# Substitutions in a minibinder against a CDGSH zinc finger protein

The target is the iron-binding zinc finger CDGSH type domain-containing protein of *Patiria miniata*.

Target sequence: MAVSDQAKERLCPAVSQYGPANVRDLEPGKKMKWCTCGLSKTQPWCDGAHKGTGFKSLKWIVPEKPQSVYSICMCKHTQNPPFCDATHTNLPAAVEQTQTSCPGRSDHHMRACPKLCTKCGWVPDF

Starting binder sequence: GPFNKYENLSIEELKEKMEEYKPFLEKYGLAKQYENLKKEVKIQPESAIPLFINMLETALERQ

This is the structural model for those sequences.
């Protein structure tokens, strides 16, 4: 009966912003590293904050004829990374509910989640 | 890319192009994103254009 419940171990990122970063005038061919965890201090790009979380940055090479503006995901839940796909428009209530109902909620304040809770995306406020 | 010609659309022109390309986006797995984009046009229209262009390029890659 339990046939399709093998989708486990998915890491839930923090939402850094509910809406994209509009990045202009990127250099053709430049290697960009998109923050996947939501913790970078240089959003939307990686600054190494993912270390120790299980997340890895995502490499993206700027096209040779780039758009003048790219909408880069800041909510970290896009299904077309690193680009915003408007997923953020449906997230705020869902994220709140997920974090409120997190089975590991008691661990959030016991240092079990030093950088973030990867089950719900909660970021320590201490 | 081939859709950069749309970078300077007005919001009304964007809405027209969104209707024109709706079947294309839906065919290539972007139906949910299309519905979300309609919300983005209302909330933050200046980011909707680059987002639309990226969706078109993604659909084209999947074709």
């Amino acid at each position: 009966m339990a046939v399709s419940d093998q989708a486990k171990e998915r890491l839930c990122p923090a939402v850094s912003q509910y809406g994209p970063a509009n990045v202009r005038d990127l250099e053709p061919g430049k290697k960009m590293k998109w923050c996947t965890c939501g913790l970078s201090k240089t959003q939307p790009w990686c600054d190494g904050a993912h270390k120790g979380t299980g997340f890895k940055s995502l490499k993206w090479i700027v096209p040779e004829k780039p758009q003048s503006v790219y909408s880069i995901c800041m909510c970290k839940h896009t299904q077309n990374p690193p680009f915003c796909d408007a997923t953020h428009t449906n997230l705020p209530a869902a994220v709140e509910q997920t974090q409120t109902s997190c089975p590991g909620r008691s661990d959030h304040h016991m240092r079990a989640c030093p950088k973030l809770c990867t089950k719900c995306g909660w970021v320590p406020d201490f | 890319g081939p859709f950069n010609k749309y970078e300077n659309l007005s919001i009304e022109e964007l809405k027209e192009k969104m209707e024109e390309y709706k079947p294309f986006l839906e065919k290539y797995g972007l139906a949910k994103q299309y519905e979300n984009l309609k919300k983005e046009v209302k909330i933050q229209p200046e980011s909707a254009i680059p987002l639309f262009i990226n969706m078109l390029e993604t659909a084209l890659e999947r074709q």

Every structure and binding effect described here is computed rather than measured.

## Glutamate 40 to proline and glutamate 46 to tryptophan

Binder Glu40 hydrogen-bonds to target His88, while binder Glu46 only grazes target Asn22. Does this mutant improve predicted binding over the starting sequence, the first working design?

No, predicted binding declines sharply, and the mutant is dropped. It has no reliable placement on the target. Proline may disrupt helix 2, but the substitutions cannot be judged separately.

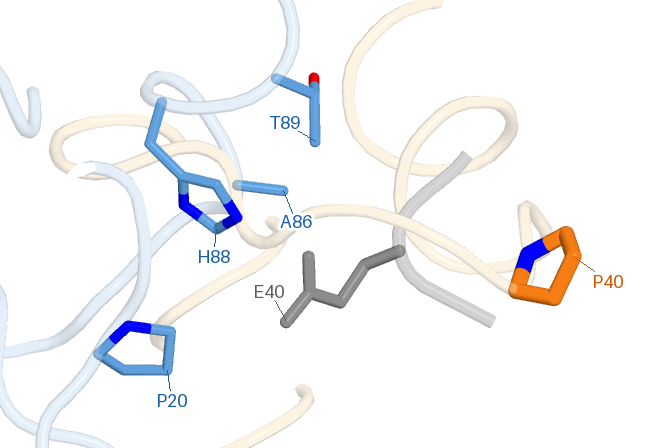
Glutamate 40 (gray) to proline (orange), overlaid on the earlier pose, with target Pro20, Ala86, His88 and Thr89 in blue. Throughout, dashed lines are the polar contacts of just the one model drawn; the text follows the consensus of the predictions, so the two can differ.

## Lysine 39 to methionine and leucine 51 to valine

Binder Lys39 rests against target Thr89 and hydrogen-bonds to Asn90. Binder Leu51, in helix 3, contacts target Cys84, Asp85 and Ala86. Is this mutant predicted to bind worse than the working design?

No, it is predicted to bind far better and becomes the working design. Met39 keeps the contact with target Thr89 without the hydrogen bond, and Val51 touches target Cys84 and Asp85. Binder Asn4 and Asn54 gain hydrogen bonds to the target's Pro66 backbone and Asn80, respectively, while binder Met55 leaves target Asp85. The smaller valine may let helix 3 seat better, although this pair alone cannot assign credit.

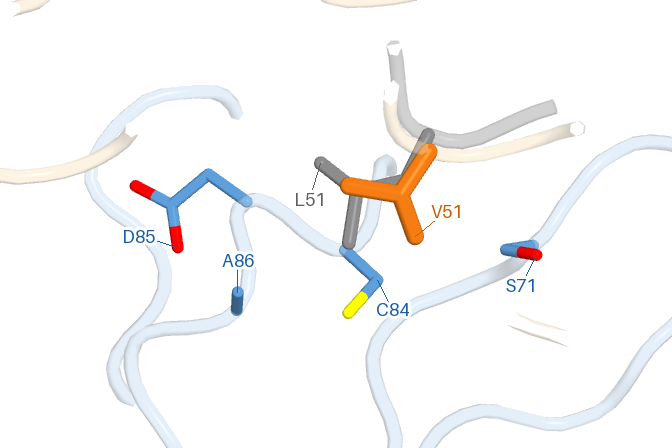
Leucine 51 to valine, beside target Ser71, Cys84, Asp85 and Ala86.

## Valine 51 to leucine

Binder Val51 sits against target Cys84 and Asp85. Is the computed effect of restoring leucine on affinity positive, negative or null?

Strongly negative, so valine stays. Leucine additionally reaches target Ser71 and Ala86, but touching more need not mean fitting better: its extra carbon probably crowds the site. With binder Met39 unchanged, this mutant shows that valine matters in its own right.

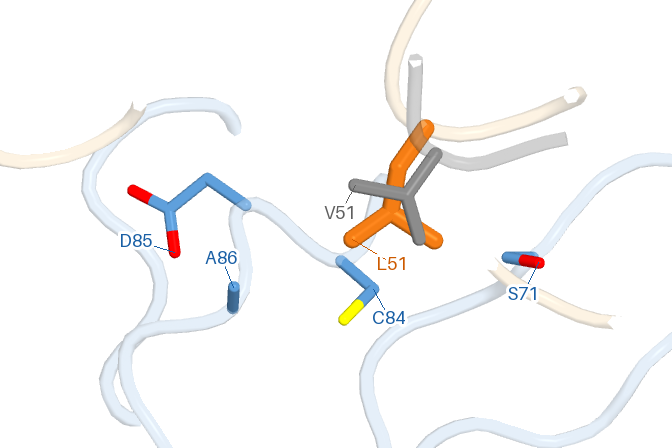
Valine 51 to leucine, beside target Ser71, Cys84, Asp85 and Ala86.

## Asparagine 4 to aspartate and glutamate 7 to tyrosine

In the binder's N-terminal loop, Asn4 hydrogen-bonds to the target's Pro66 backbone and touches Gln67, while Glu7 hydrogen-bonds to target Ser68. Does this pair improve modelled binding?

No, modelled binding falls steeply, and neither substitution is kept. Tyr7 lies against target Ser68 and Val69 and bonds to the Val69 backbone, but Asp4 has no lasting contact, and binder Gly1 loses its backbone bond to target Lys65. Aspartate cannot donate a side-chain hydrogen bond as asparagine does, which may loosen the loop, though tyrosine could share the blame.

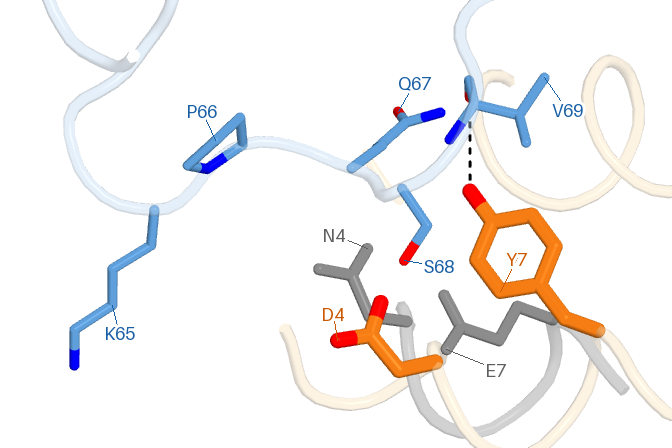
Asparagine 4 to aspartate and glutamate 7 to tyrosine, along target Lys65 through Val69.

## Asparagine 4 to aspartate and glutamate 40 to leucine

Binder Asn4 engages target Pro66 and Gln67, and binder Glu40 bonds to target His88. Is this mutant expected to bind worse than the working design?

Yes, it is expected to bind worse and is set aside. Leu40 meets target Ala86 and Thr89, and binder Gln44 takes up a bond to target His88. Asp4, however, only brushes target Gln67, and the bonds from binder Gly1 and Gln33 disappear. A loosened loop is again plausible, but this pair alone cannot establish it.

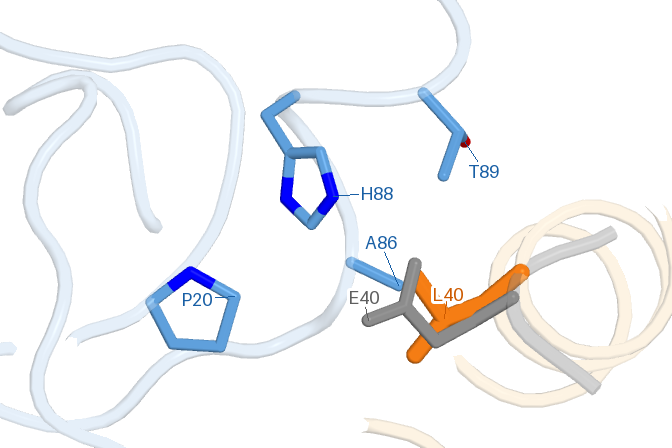
Glutamate 40 to leucine, near target Pro20, Ala86, His88 and Thr89.

## Glutamine 33 to lysine and asparagine 54 to tryptophan

Binder Gln33 touches and hydrogen-bonds to target Asp85. Binder Asn54 bonds to target Gln67 and Asn80 and leans on Phe83. Is the predicted effect on affinity positive, negative or null?

Strongly negative, and the working design stands. No dependable complex emerges. Lysine could in principle pair with target Asp85, but tryptophan may be too bulky for asparagine's polar niche. Neither effect is isolated.

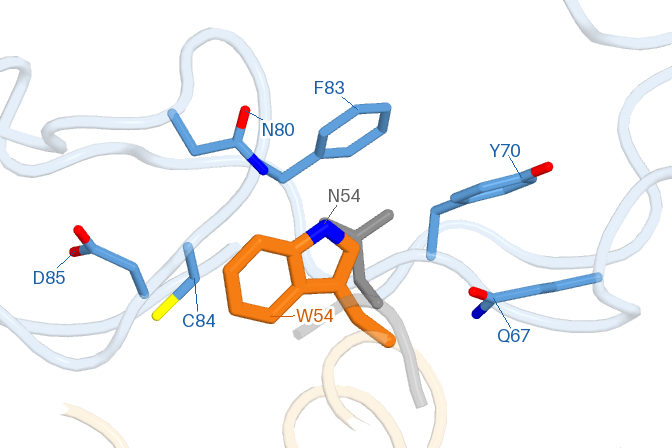
Asparagine 54 to tryptophan, among target Gln67, Tyr70, Asn80 and Phe83.

## Isoleucine 53 to aspartate

Binder Ile53, in helix 3, lies against target Gln67. Does aspartate improve predicted binding?

No, predicted binding declines greatly, so isoleucine stays. Asp53 still touches target Gln67, and some contacts form elsewhere, while binder Gly1 loses its bond to target Lys65. The contacts do not readily explain so large a drop, though partly burying a charge may be costly.

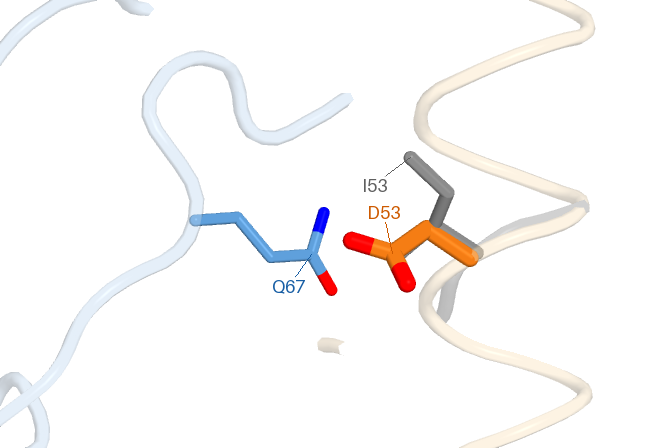
Isoleucine 53 to aspartate, beside target Gln67.

## Asparagine 4 to glutamate and glutamate 40 to arginine

Binder Asn4 contacts target Pro66 and Gln67, and binder Glu40 bonds to target His88. Is this mutant a worse binder in the model?

Yes, it is modelled as far worse and is discarded. Its position on the target is uncertain. Glutamate removes a hydrogen-bond donor from the loop, and arginine reverses a charge on helix 2, so either could be responsible.

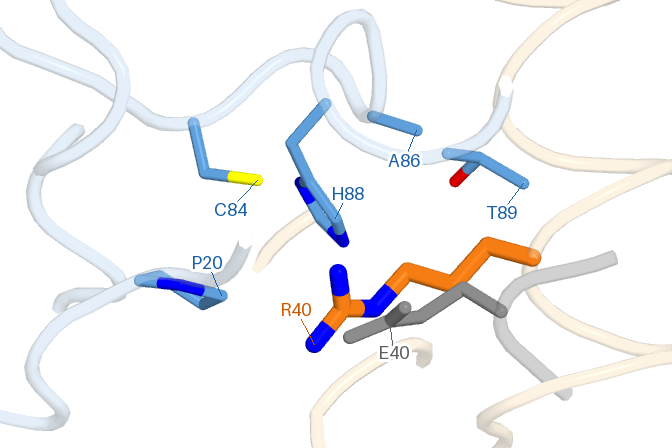
Glutamate 40 to arginine, near target Pro20, Cys84, Ala86, His88 and Thr89.

## Leucine 37 to arginine

Binder Leu37, in helix 2, scarcely reaches target Ala86. Is arginine's computed effect on affinity positive, negative or null?

Negative, so leucine remains. Arg37 presses against target Ala86, and the binder shifts. Binder Glu7 gains a salt bridge to target Arg24, but the loop's hydrogen bonds to target Lys65, Pro66 and Ser68 are lost. Accommodating the longer side chain seems to pull the loop out of register.

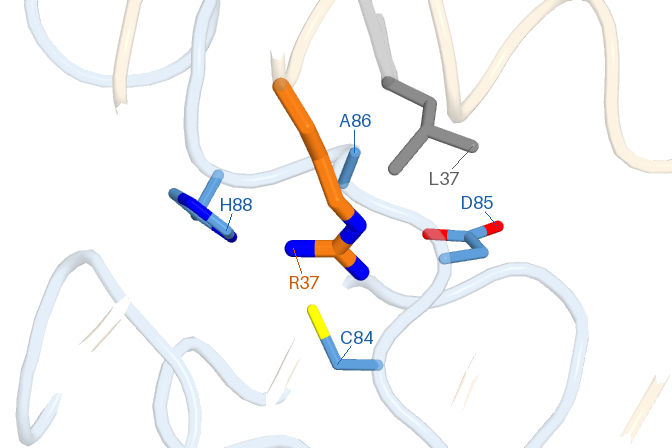
Leucine 37 to arginine, near target Cys84, Asp85, Ala86 and His88.

## Glutamate 7 to arginine

Binder Glu7 hydrogen-bonds to target Ser68. Does arginine improve expected binding over the working design?

No, expected binding is much weaker, and glutamate is retained. Arg7 finds no stable partner, and binder Gly1, Asn4 and Gln33 lose hydrogen bonds. Glutamate probably helps anchor the loop by accepting a hydrogen bond, a role that arginine's side chain cannot fill.

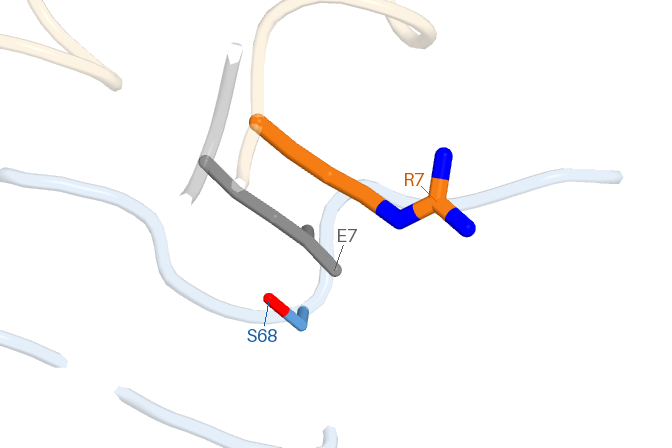
Glutamate 7 to arginine, beside target Ser68.

## Glutamate 7 to serine

A small polar residue now replaces binder Glu7, the partner of target Ser68. Is this mutant predicted to bind worse?

Yes, predicted binding is worse, and the working design is unchanged. Ser7 makes no persistent contact, and the binder adopts a different pose. Serine can hydrogen-bond but is probably too short to span the same gap.

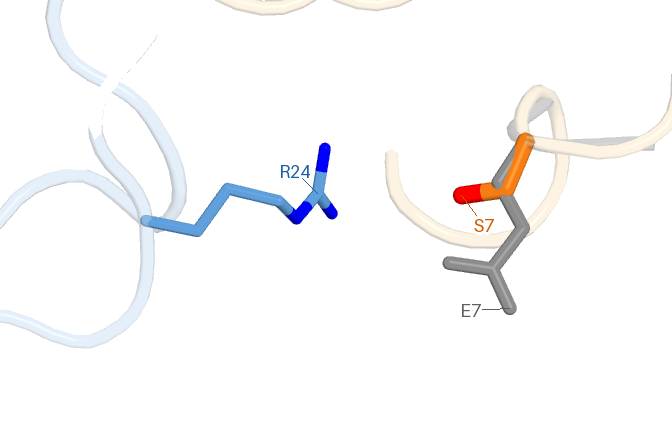
Glutamate 7 to serine, with the old binder overlaid on the new pose and target Arg24 drawn.

## Glutamate 40 to arginine and asparagine 54 to aspartate

Binder Glu40 bonds to target His88, while binder Asn54 engages target Gln67, Asn80 and Phe83. Is the modelled effect on affinity positive, negative or null?

Strongly negative, and both substitutions are dropped. There is no trustworthy pose to interpret. Asp54 would bring negative charge near target Asp85, and arginine may fit poorly at position 40, but both explanations are conjecture.

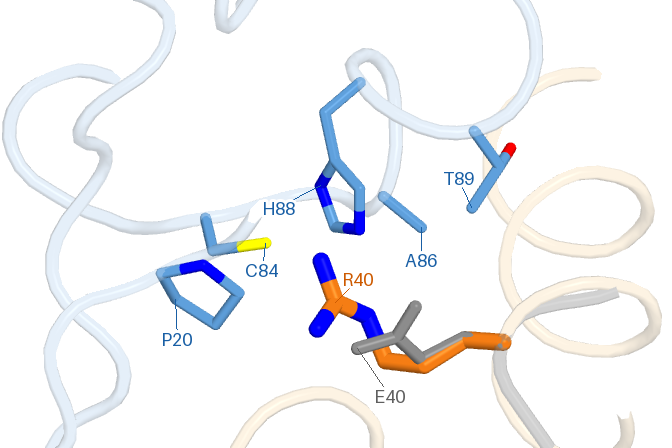
Glutamate 40 to arginine, overlaid on the earlier pose near target Pro20, Ala86, His88 and Thr89.

## Asparagine 36 to histidine and proline 50 to valine

Binder Asn36 contacts target Ala86 and hydrogen-bonds to Asn90. Binder Pro50 rests on target Val69. Does this mutant improve computed binding?

No, computed binding declines heavily, and the mutant is rejected. It settles into no clear position. Histidine may crowd the target, or losing proline may reshape the early part of helix 3.

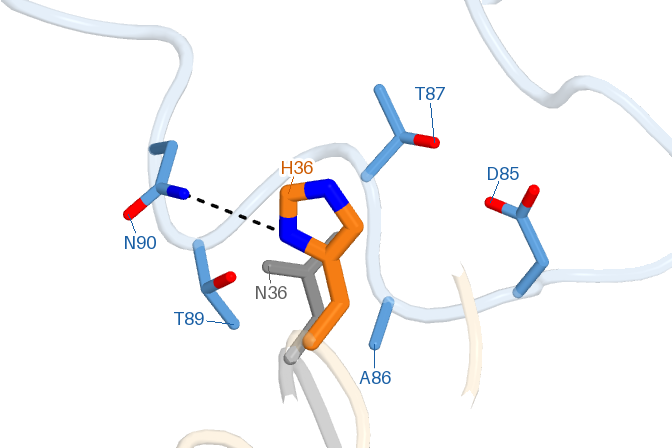
Asparagine 36 to histidine, near target Asp85, Ala86, Thr87, Thr89 and Asn90.

## Glutamate 7 to leucine and valine 51 to tyrosine

Binder Glu7 bonds to target Ser68, and binder Val51 meets target Cys84 and Asp85. Is this mutant expected to bind worse?

Yes, far worse by prediction, so neither substitution carries forward. No convincing complex is found. Leucine cannot make glutamate's hydrogen bond, and tyrosine adds bulk where even leucine is disfavored, so both may contribute.

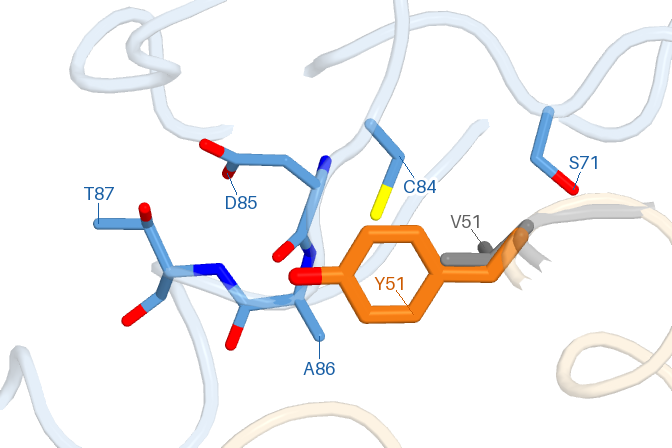
Valine 51 to tyrosine, overlaid on the earlier pose near target Ser71 and Cys84 through Thr87.

## Isoleucine 53 to tyrosine

Binder Ile53 contacts target Gln67. Is tyrosine's predicted effect on affinity positive, negative or null?

Strongly negative, and isoleucine stays. Tyr53 only skims target Gln67 and Val69, while binder Gly1, Asn4 and Asn54 lose hydrogen bonds. Together with the aspartate mutant, this suggests that the position suits a nonpolar side chain of moderate size.

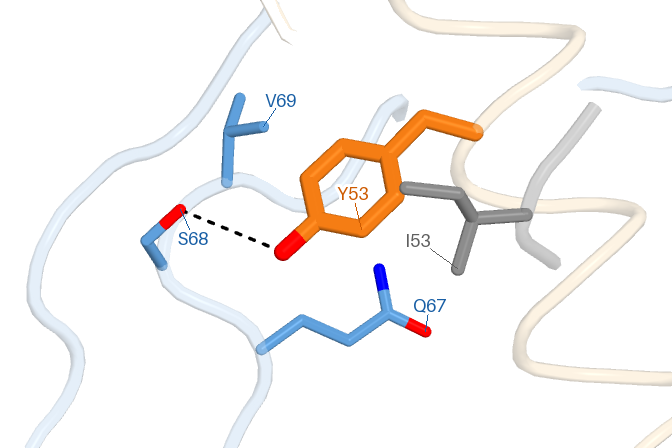
Isoleucine 53 to tyrosine, beside target Gln67, Ser68 and Val69.

## Glutamate 7 to histidine

Binder Glu7 links the N-terminal loop to target Ser68. Does histidine improve modelled binding?

No, modelled binding drops sharply, and glutamate remains. The mutant cannot be placed with confidence, so contacts offer no explanation. Histidine's ring may lack the reach and charge that suit this position.

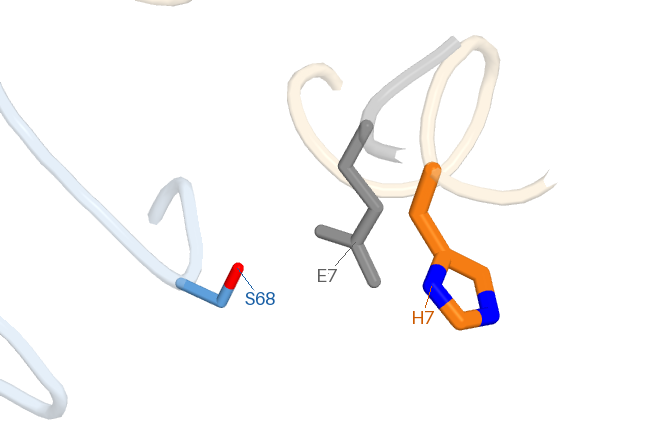
Glutamate 7 to histidine, overlaid on the earlier pose beside target Ser68.

## Asparagine 36 to arginine and asparagine 54 to aspartate

Binder Asn36 meets target Ala86 and Asn90, and binder Asn54 meets target Gln67, Asn80 and Phe83. Is this mutant predicted to bind worse than the working design?

Yes, it is predicted to be far worse and is not kept. Its bound arrangement is unresolved. Each substitution replaces a neutral amide with a charged group, which may upset hydrogen bonding at either site.

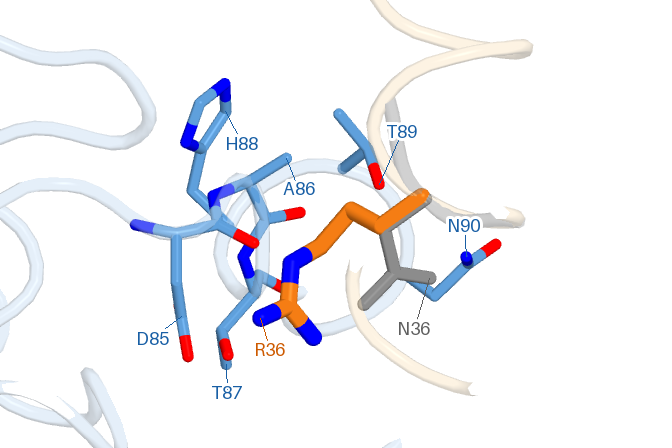
Asparagine 36 to arginine, overlaid on the earlier pose along target Asp85 through Asn90.

## Glutamate 40 to leucine

Binder Glu40 hydrogen-bonds to target His88. Is the computed effect of leucine alone on affinity positive, negative or null?

Positive, and this mutant becomes the working design. Leu40 nestles against target Ala86 and Thr89, binder Ile43 also reaches Thr89, and binder Gln44 bonds to target His88, although binder Gln33 loses its bond to target Asp85. Leucine probably suits the methyl groups of alanine and threonine, while His88 still has a polar partner. Because the same substitution fares worse alongside asparagine 4 to aspartate, Asp4 appears to be the liability in that pair.

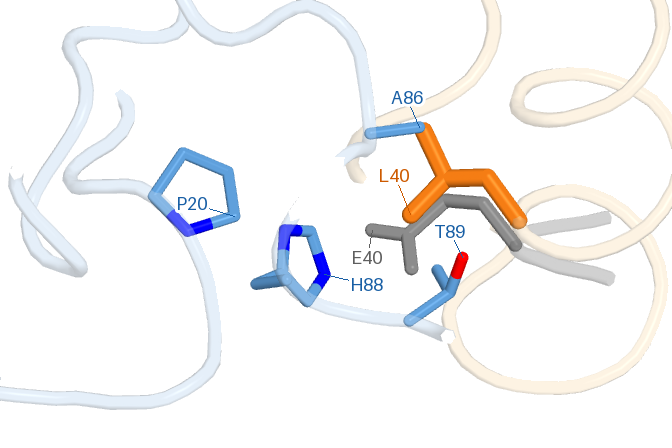
Glutamate 40 to leucine, beside target Pro20, Ala86, His88 and Thr89.

## The resulting design

The best design overall carries lysine 39 to methionine, glutamate 40 to leucine and leucine 51 to valine. It is predicted to bind far better than the start, with a confidently modelled interface.

Final binder sequence: GPFNKYENLSIEELKEKMEEYKPFLEKYGLAKQYENLKMLVKIQPESAIPVFINMLETALERQ

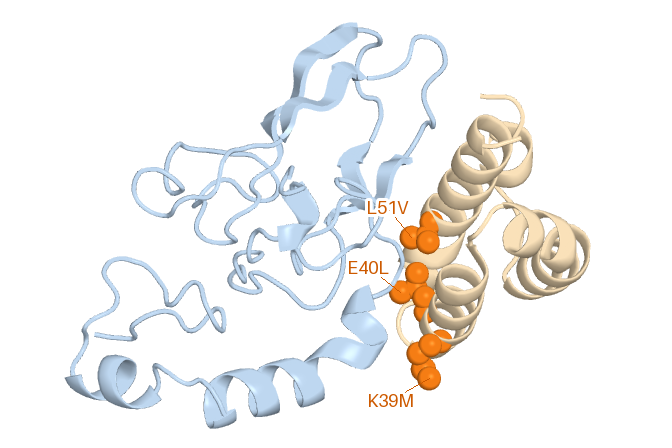
The whole final complex, with the target pale blue, the binder pale orange and the side chains that differ from the start as orange spheres.

## What this target wants from a binder

The predictions favor closely fitted nonpolar side chains along the target's Cys84 to Thr89 stretch. The clearest preferences are a small valine at binder position 51, against target Cys84, and leucine at position 40, against target Ala86 and Thr89. Binder Met39 and Ile43 extend this patch, although methionine's own contribution is untested. Nearby, binder Ile53 suits target Gln67, and binder Pro50 covers target Val69.

Around that packing, the predictions favor preserving hydrogen bonds. Binder Gly1, Asn4 and Glu7 hold target Lys65, Pro66 and Ser68, apparently calling for a donor at position 4 and a long acceptor at position 7. Binder Gln44 bonds to target His88, binder Asn36 to the target's Asp85 backbone, and binder Asn54 and Thr58 to target Asn80. Small neutral amides look safest at positions 36 and 54, though that evidence comes only from paired substitutions.

The predictions argue against extra bulk at binder position 51, aspartate or tyrosine at 53, arginine at 37, an acid at 4, and replacing Glu7. They also suggest judging a substitution by the whole interface, since new local contacts can come with lost hydrogen bonds in the N-terminal loop.